# Substitutions in a minibinder against a Copia-like N-terminal domain

How does a small helical protein grip a surface that mixes greasy and charged groups? The target, a retrotransposon Copia-like N-terminal domain-containing protein from Acereae, presents leucines and aromatic rings interspersed with serines and lysines. A binder has to cover the hydrocarbon without stranding polar groups away from water.

Target sequence: MANNQSNNSSTTQSPNASSSSTKAMDFSSLAKTLSLNLTLKLDHTNYIYWKTQVLTAIEALDLEGFITGEKTPPPKLITVETGDTTEQQENPDFLNFKKSDKLLMSWIFSTLTPSVLGQVTNSKSSFKVWSKIERTYA

Starting binder, 92 residues: SDSSITEDIIKYLLDILEELAESIKEEIKKNPNNETYYEELFFVIVLKIQFKYYLDENGGGGGYPPSFEGIDFDDIDEDEIIEYIKILIDEI

Predicted complex (target, then binder):
């Protein structure tokens, strides 16, 4: 499926495989959503239409857990044995979770008109941004 | 006041996106055959352009984003990526 979209100009190979620890984003679907969102941004008149399109893209990428709160961050640190000792290291799954959440949050912000963007100012996660939008416009 | 607050949020988001871009470029250096990292970098660059466009449109500049001079994506042909982003924006 993903092989059909991005074959024509990239220096990268076209993988079909999922990542092992965090589901890889399907950027072909996200690029189509991004193209749509350059022409439709949330304002006070179009919430239902905006939500339908944006939520469809989020669900297609299996990212809905970030906006529902069902996907919780993994532990920040993990314990690793190194020879005869143990130590704590940054958990790669936590770093991947934070990266994915920051990317999704930034994308959601890009679908907002500047006036709406100012109304979600203190939201620092995709869950909080989405919840604020729903409380404001639903 | 609201316009100043919106501009501050956009600058904050641009800082986040710059940090993410640098992190992704480091992953590409480690794993140059992993297409997912290139797709993530593409996505980050598109978002950066969109937010820079917001600043120009609402900050009194107007028009399209300025040149991408000074964007340095070591060991990656990021000029190709930037060109595709410009084409995508123009086609929309």
């Amino acid at each position: 499926m993903a092989n059909n979209q991005s074959n024509n100009s990239s220096t990268t190979q076209s993988p079909n495989a999922s990542s092992s620890s965090t589901k890889a984003m399907d950027f072909s679907s996200l690029a189509k959503t991004l193209s749509l969102n350059l022409t439709l941004k949330l304002d006070h008149t179009n919430y239902i239409y905006w939500k339908t399109q944006v939520l469809t893209a989020i669900e297609a990428l299996d990212l809905e857990g970030f906006i529902t709160g069902e996907k919780t961050p993994p532990p920040k640190l993990i314990t690793v044995e190194t020879g005869d000792t143990t130590e704590q290291q940054e958990n790669p799954d936590f770093l991947n979770f934070k990266k994915s959440d920051k990317l999704l949050m930034s994308w959601i912000f890009s679908t907002l008109t500047p006036s709406v963007l100012g109304q979600v100012t203190n939201s620092k996660s995709s869950f909080k941004v989405w919840s604020k939008i729903e409380r404001t416009y639903a | 006041s609201d316009s100043s607050i919106t501009e501050d949020i956009i600058k904050y988001l641009l800082d986040i996106l710059e940090e993410l871009a640098e992190s992704i470029k480091e992953e590409i250096k480690k794993n140059p055959n992993n297409e997912t990292y290139y797709e993530e970098l593409f996505f980050v660059i598109v978002l950066k352009i969109q937010f820079k466009y917001y600043l120009d449109e609402n900050g009194g500049g107007g028009g399209y984003p300025p040149s991408f001079e000074g964007i340095d994506f070591d060991d990656i042909d990021e000029d190709e990526i930037i060109e595709y982003i410009k084409i995508l924006i123009d086609e929309i």

All structures and effects on binding here come from computation, with no experiment behind them. Each trial is built on and compared with the working design, the best one so far.

## Trial 1: E40T

Glu40, on binder helix 2, forms a salt bridge with target Lys99. Threonine here is predicted to weaken binding, and the variant has no dependable pose. The short, neutral side chain probably cannot replace the charge pair. The starting binder stays.

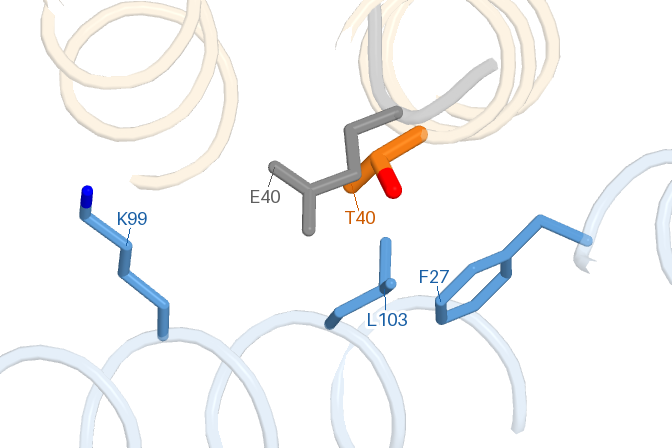
E40T near target Phe27, Lys99 and Leu103, with the old side chain gray, the new one orange and target residues blue. Only one of the repeated predictions is pictured each time, with dashes for its possible hydrogen bonds; some don't hold up in repeat predictions, and the text doesn't count them.

## Trial 2: E39D + Q50R + I92E

Binder Glu39 rests against target Phe27, Gln50 grazes target Leu34, Leu38 and Ser110, and terminal Ile92 has no steady contact. Predicted binding weakens, so the set is dropped. The pose is uncertain; arginine may suit those leucines poorly, but the three effects cannot be separated.

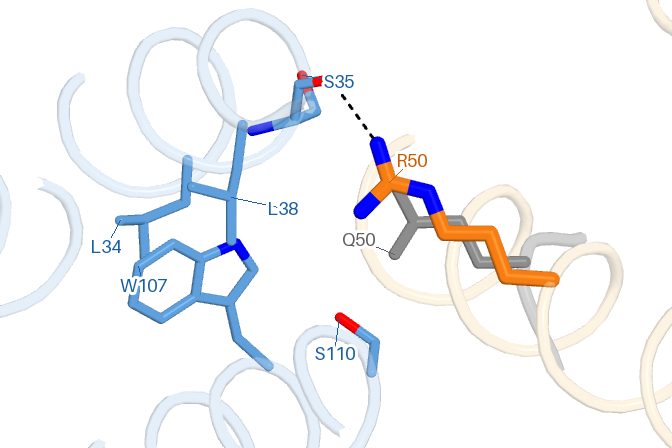
Q50R beside target Leu34, Leu38, Trp107 and Ser110.

## Trial 3: Q50F

Binder Gln50, with its light contacts, now changes alone. Phenylalanine is predicted to strengthen binding and enters the working design. The ring lies against target Ser110 and the pose shifts: binder Tyr54 reaches target Leu117, while binder Leu47 leaves target Ser106 and Trp107. A nonpolar ring plausibly fills this leucine-flanked spot better than an amide.

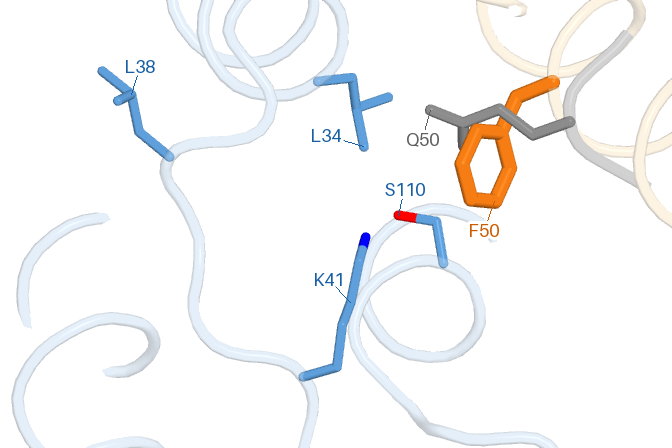
Q50F with target Leu34, Leu38, Lys41 and Ser110.

## Trial 4: V46T

Val46, on binder helix 2, now touches target Ala31. The substitution is predicted to weaken binding sharply and is discarded. No reliable placement emerges. Threonine has nearly valine's shape, so the likely cost is a hydroxyl in nonpolar surroundings.

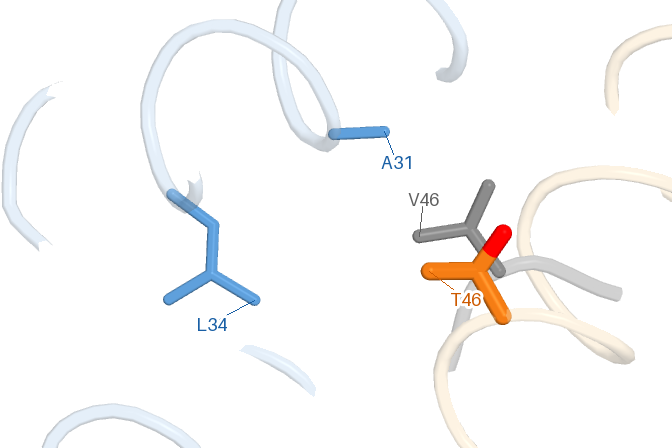
V46T near target Ala31 and Leu34.

## Trial 5: Y12D + V46L + S67N

Binder Tyr12 leans on target Lys124, Val46 meets target Ala31, and loop residue Ser67 brushes target Ser35. Modelled binding is far weaker, and none is kept. With the docking unresolved, losing the ring and enlarging position 46 both remain suspects.

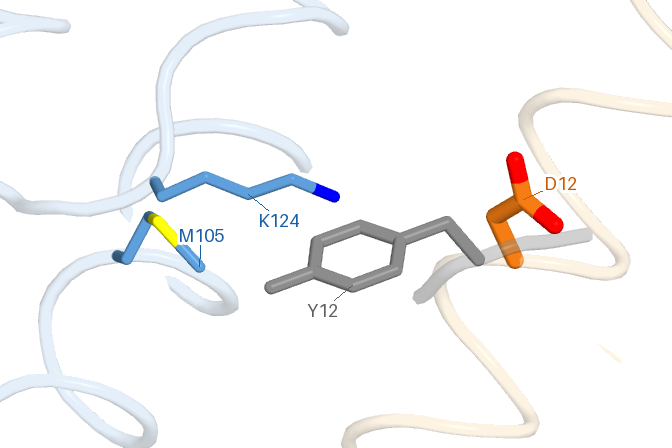
Y12D with target Met105 and Lys124.

## Trial 6: T6Y + I16D

On binder helix 1, Thr6 hydrogen-bonds to the backbone of target Pro114, and Ile16 lies along target Lys102. The pair is predicted to weaken binding and is set aside. Tyr6 covers target Pro114 and Leu117 without that hydrogen bond, and binder Tyr54 loses Leu117. Asp16 still touches Lys102 but forms no salt bridge. Either substitution could be responsible.

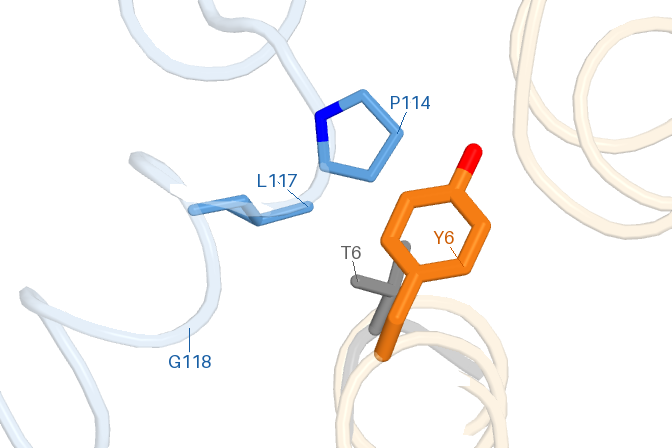
T6Y beside target Pro114, Leu117 and Gly118.

## Trial 7: D77T

Asp77 sits in a binder loop with no steady target contact. Predicted binding strengthens, and Thr77 joins the working design. It makes no steady contact either, though binder Leu47 regains target Ser106. The contacts offer no direct explanation.

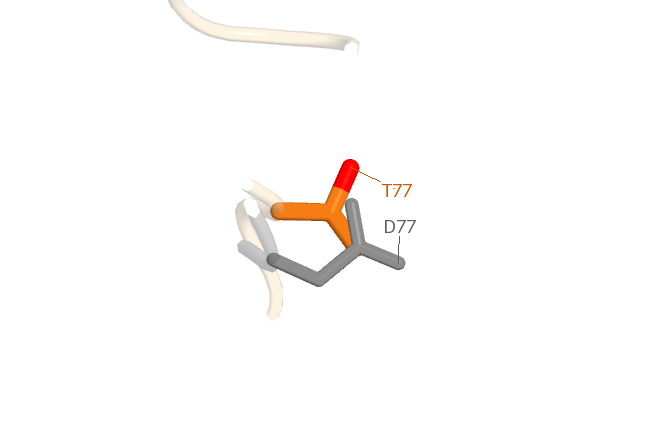
D77T, with no target residue close enough to draw.

## Trial 8: I24T + E40T

Binder Ile24 and Glu40 both press on target Lys99, with Glu40 supplying the salt bridge. Together the threonines are predicted to weaken binding greatly, so both are rejected. The model finds no convincing pose. Losing the charge pair probably contributes, as in trial 1; Ile24's share is unknown.

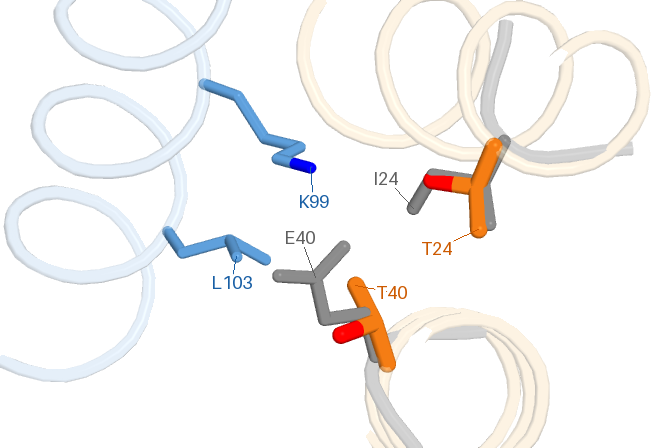
I24T + E40T laid onto the earlier design's pose, near target Lys99 and Leu103.

## Trial 9: I9A + L13V + I82P

Binder Ile9 contacts target Leu117 and Thr121, Leu13 meets target Phe109, and Ile82 on helix 3 has no steady partner. The combination is predicted to strengthen binding, and all three carry forward. Ala9 and Val13 keep those contacts, while Pro82 adds none. Binder Tyr12 gains target Thr121, and binder Phe50 and Tyr64 gain target Leu38, although binder Tyr54 loses Leu117. Smaller side chains may let helix 1 settle better, but no substitution is isolated.

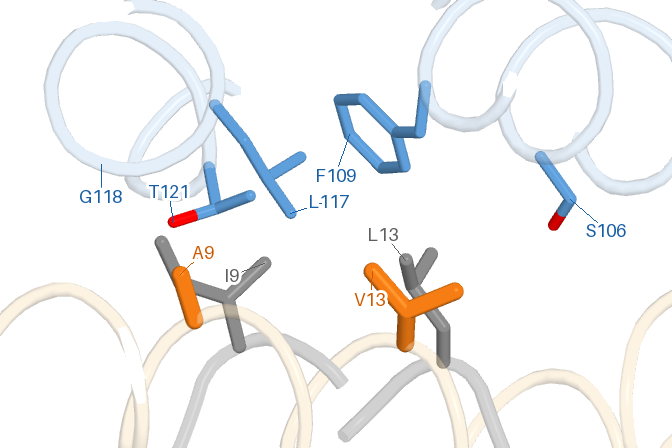
I9A + L13V facing target Phe109, Leu117 and Thr121.

## Trial 10: T6E + L47I + F51E

Binder Thr6 touches target Pro114, Leu47 sits against target Leu34 and Ser106, and Phe51 covers target Phe109 and Ser110. A large loss of binding is predicted, leaving the working design unchanged. The complex cannot be placed reliably. Burying a carboxylate where Phe51 was is a plausible cause, though the other two may contribute.

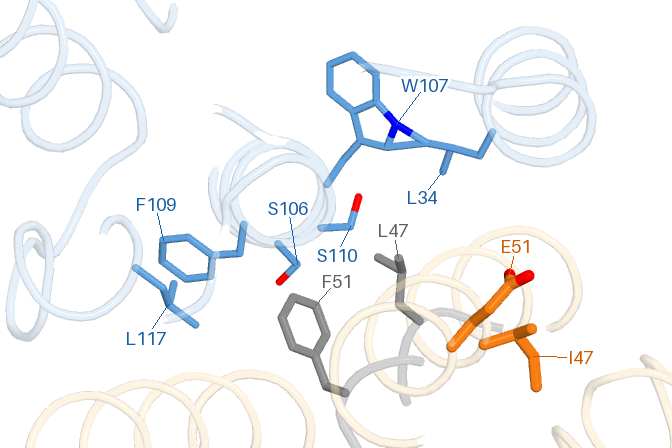
L47I + F51E among target Leu34, Ser106, Phe109 and Ser110.

## Trial 11: I5R + T6I

Binder Ile5 skims target Gly118, and Thr6 rests on target Pro114. This pair is predicted to strengthen binding and is adopted. Arg5 lies against Gly118 and hydrogen-bonds to its backbone, while Ile6 keeps Pro114. Binder Tyr54 recovers target Leu117 and adds a backbone hydrogen bond with target Thr113. Arginine's reach and isoleucine's nonpolar surface may both help.

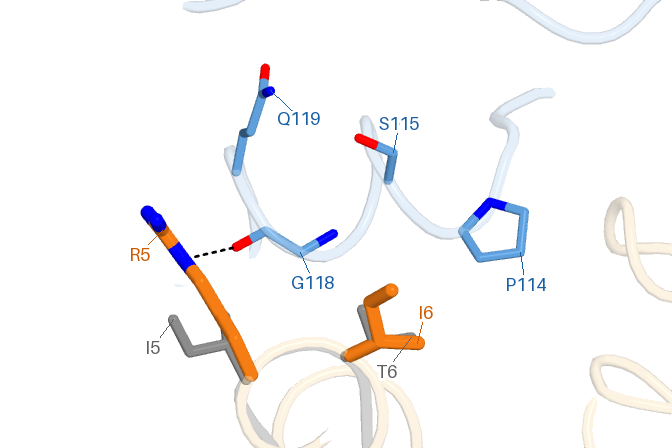
I5R + T6I beside target Pro114, Ser115, Gly118 and Gln119.

## Trial 12: I16Y

Binder Ile16 lies along target Lys102. Tyrosine is predicted to weaken binding substantially and is not retained. It keeps Lys102 and reaches target Met105, but binder Tyr12 loses target Phe109 and binder Phe73 loses target Lys32. The rigid ring may disturb the wider fit.

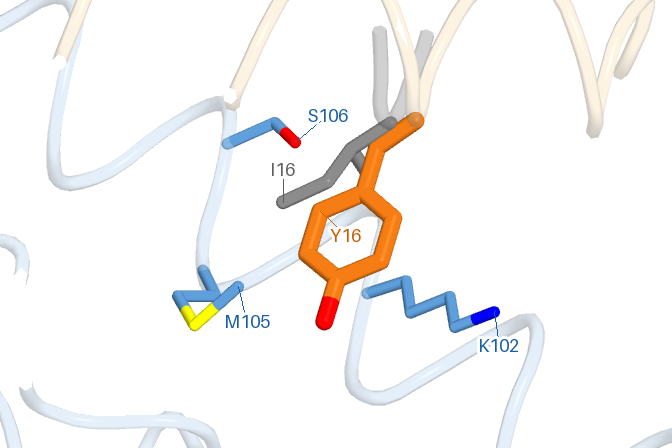
I16Y with target Lys102, Met105 and Ser106.

## Trial 13: I16M

The same binder isoleucine, against target Lys102, becomes methionine. Predicted binding is essentially unchanged, so Ile16 stays. Met16 also reaches target Met105, and binder Tyr12 again loses target Phe109, so that loss alone is unlikely to explain trial 12. A flexible chain seems easier to accommodate than a ring.

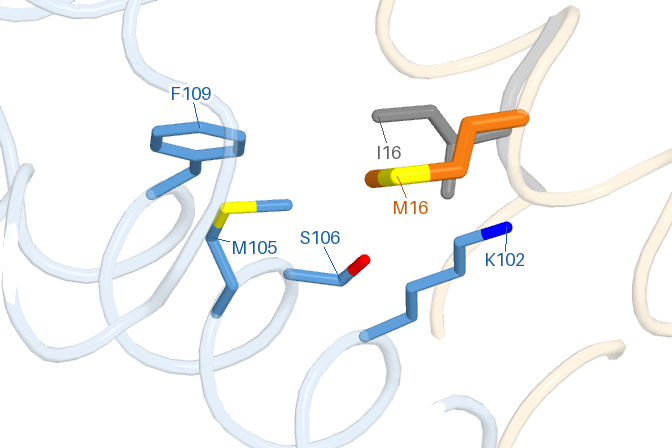
I16M with target Lys102, Met105, Ser106 and Phe109.

## Trial 14: F42H

Phe42, on binder helix 2, only brushes target Ala31. With histidine, modelled binding weakens, and phenylalanine is retained. His42 has no steady target contact, the pose moves, and binder Phe73 leaves target Lys32. Phe42 may mainly support the binder's own packing.

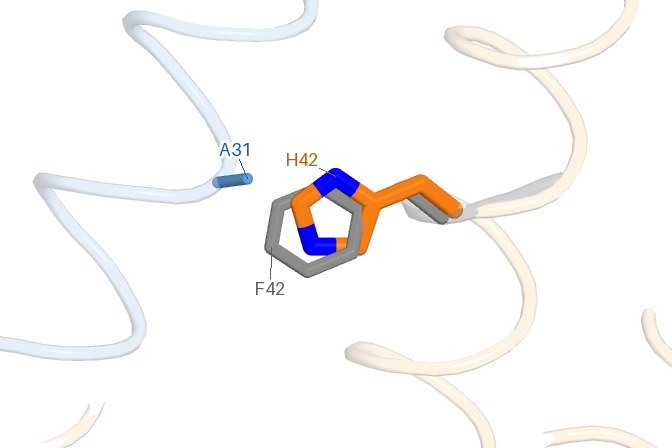
F42H near target Ala31.

## Trial 15: L47W

Binder Leu47 nestles against target Leu34 and Ser106. Tryptophan is predicted to weaken binding markedly and is discarded. It touches target Leu34, Ser35, Leu103, Trp107 and Ser110, but the pose shifts: binder Phe43 loses target Phe27, and binder Glu40 stops packing against target Lys99. The indole is probably too bulky, gaining contacts at its neighbors' expense.

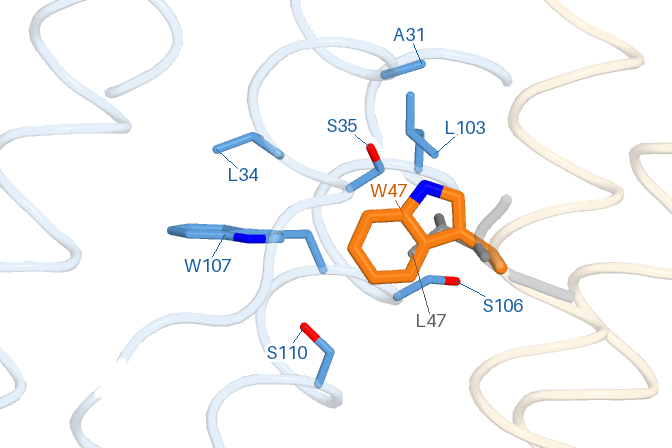
L47W among target Leu34, Ser35, Leu103, Trp107 and Ser110.

## Trial 16: R5A + E40K + V46P

Binder Arg5 hydrogen-bonds to target Gly118, Glu40 pairs with target Lys99, and Val46 lightly touches target Leu34. The computed result is far weaker binding, and the set is dropped. No trustworthy pose remains. Each substitution has a plausible cost: a lost hydrogen bond, lysine facing lysine, and proline inside a helix.

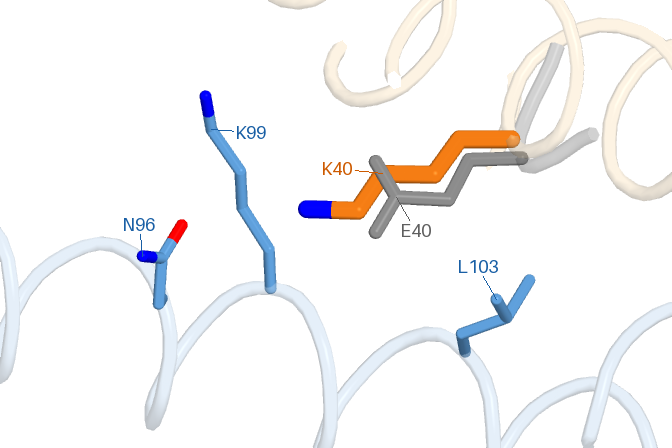
E40K near target Asn96, Lys99 and Leu103.

## The final design

The best design comes from trial 11 and carries I5R + T6I + I9A + L13V + Q50F + D77T + I82P. It is predicted to bind far more strongly than the start, with a confidently modelled interface.

Final sequence: SDSSRIEDAIKYVLDILEELAESIKEEIKKNPNNETYYEELFFVIVLKIFFKYYLDENGGGGGYPPSFEGIDFDDITEDEIPEYIKILIDEI

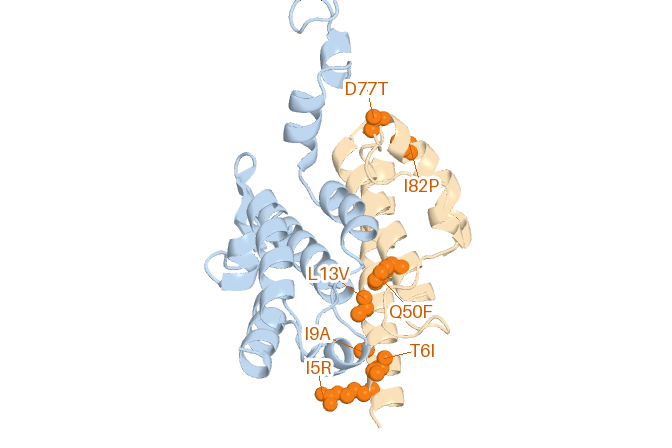
The final complex, with the target pale blue, the binder pale orange and side chains that differ from the start as orange spheres.

## What this target wants

The predictions favor a nonpolar face on binder helix 2. Phe43 covers target Phe27, Leu30, Leu103 and Trp107; a medium-sized Leu47 meets target Leu34; and Phe50 and Phe51 span target Leu38, Phe109 and Ser110. Binder Val46 and Phe42 appear to matter despite little direct contact.

On helix 1, they favor small Ala9 and Val13 toward target Leu117 and Phe109, and Ile6 on target Pro114, each tested only in combination. Binder position 16 accepts isoleucine or methionine beside target Lys102.

Around the edges, the models favor an acid at binder position 40 for target Lys99, with binder Arg5 and Tyr54 hydrogen-bonding to the target backbone. They disfavor removing that acid, polar replacements at 42 or 46, and large rings at 16 or 47, even when those rings touch more of the target.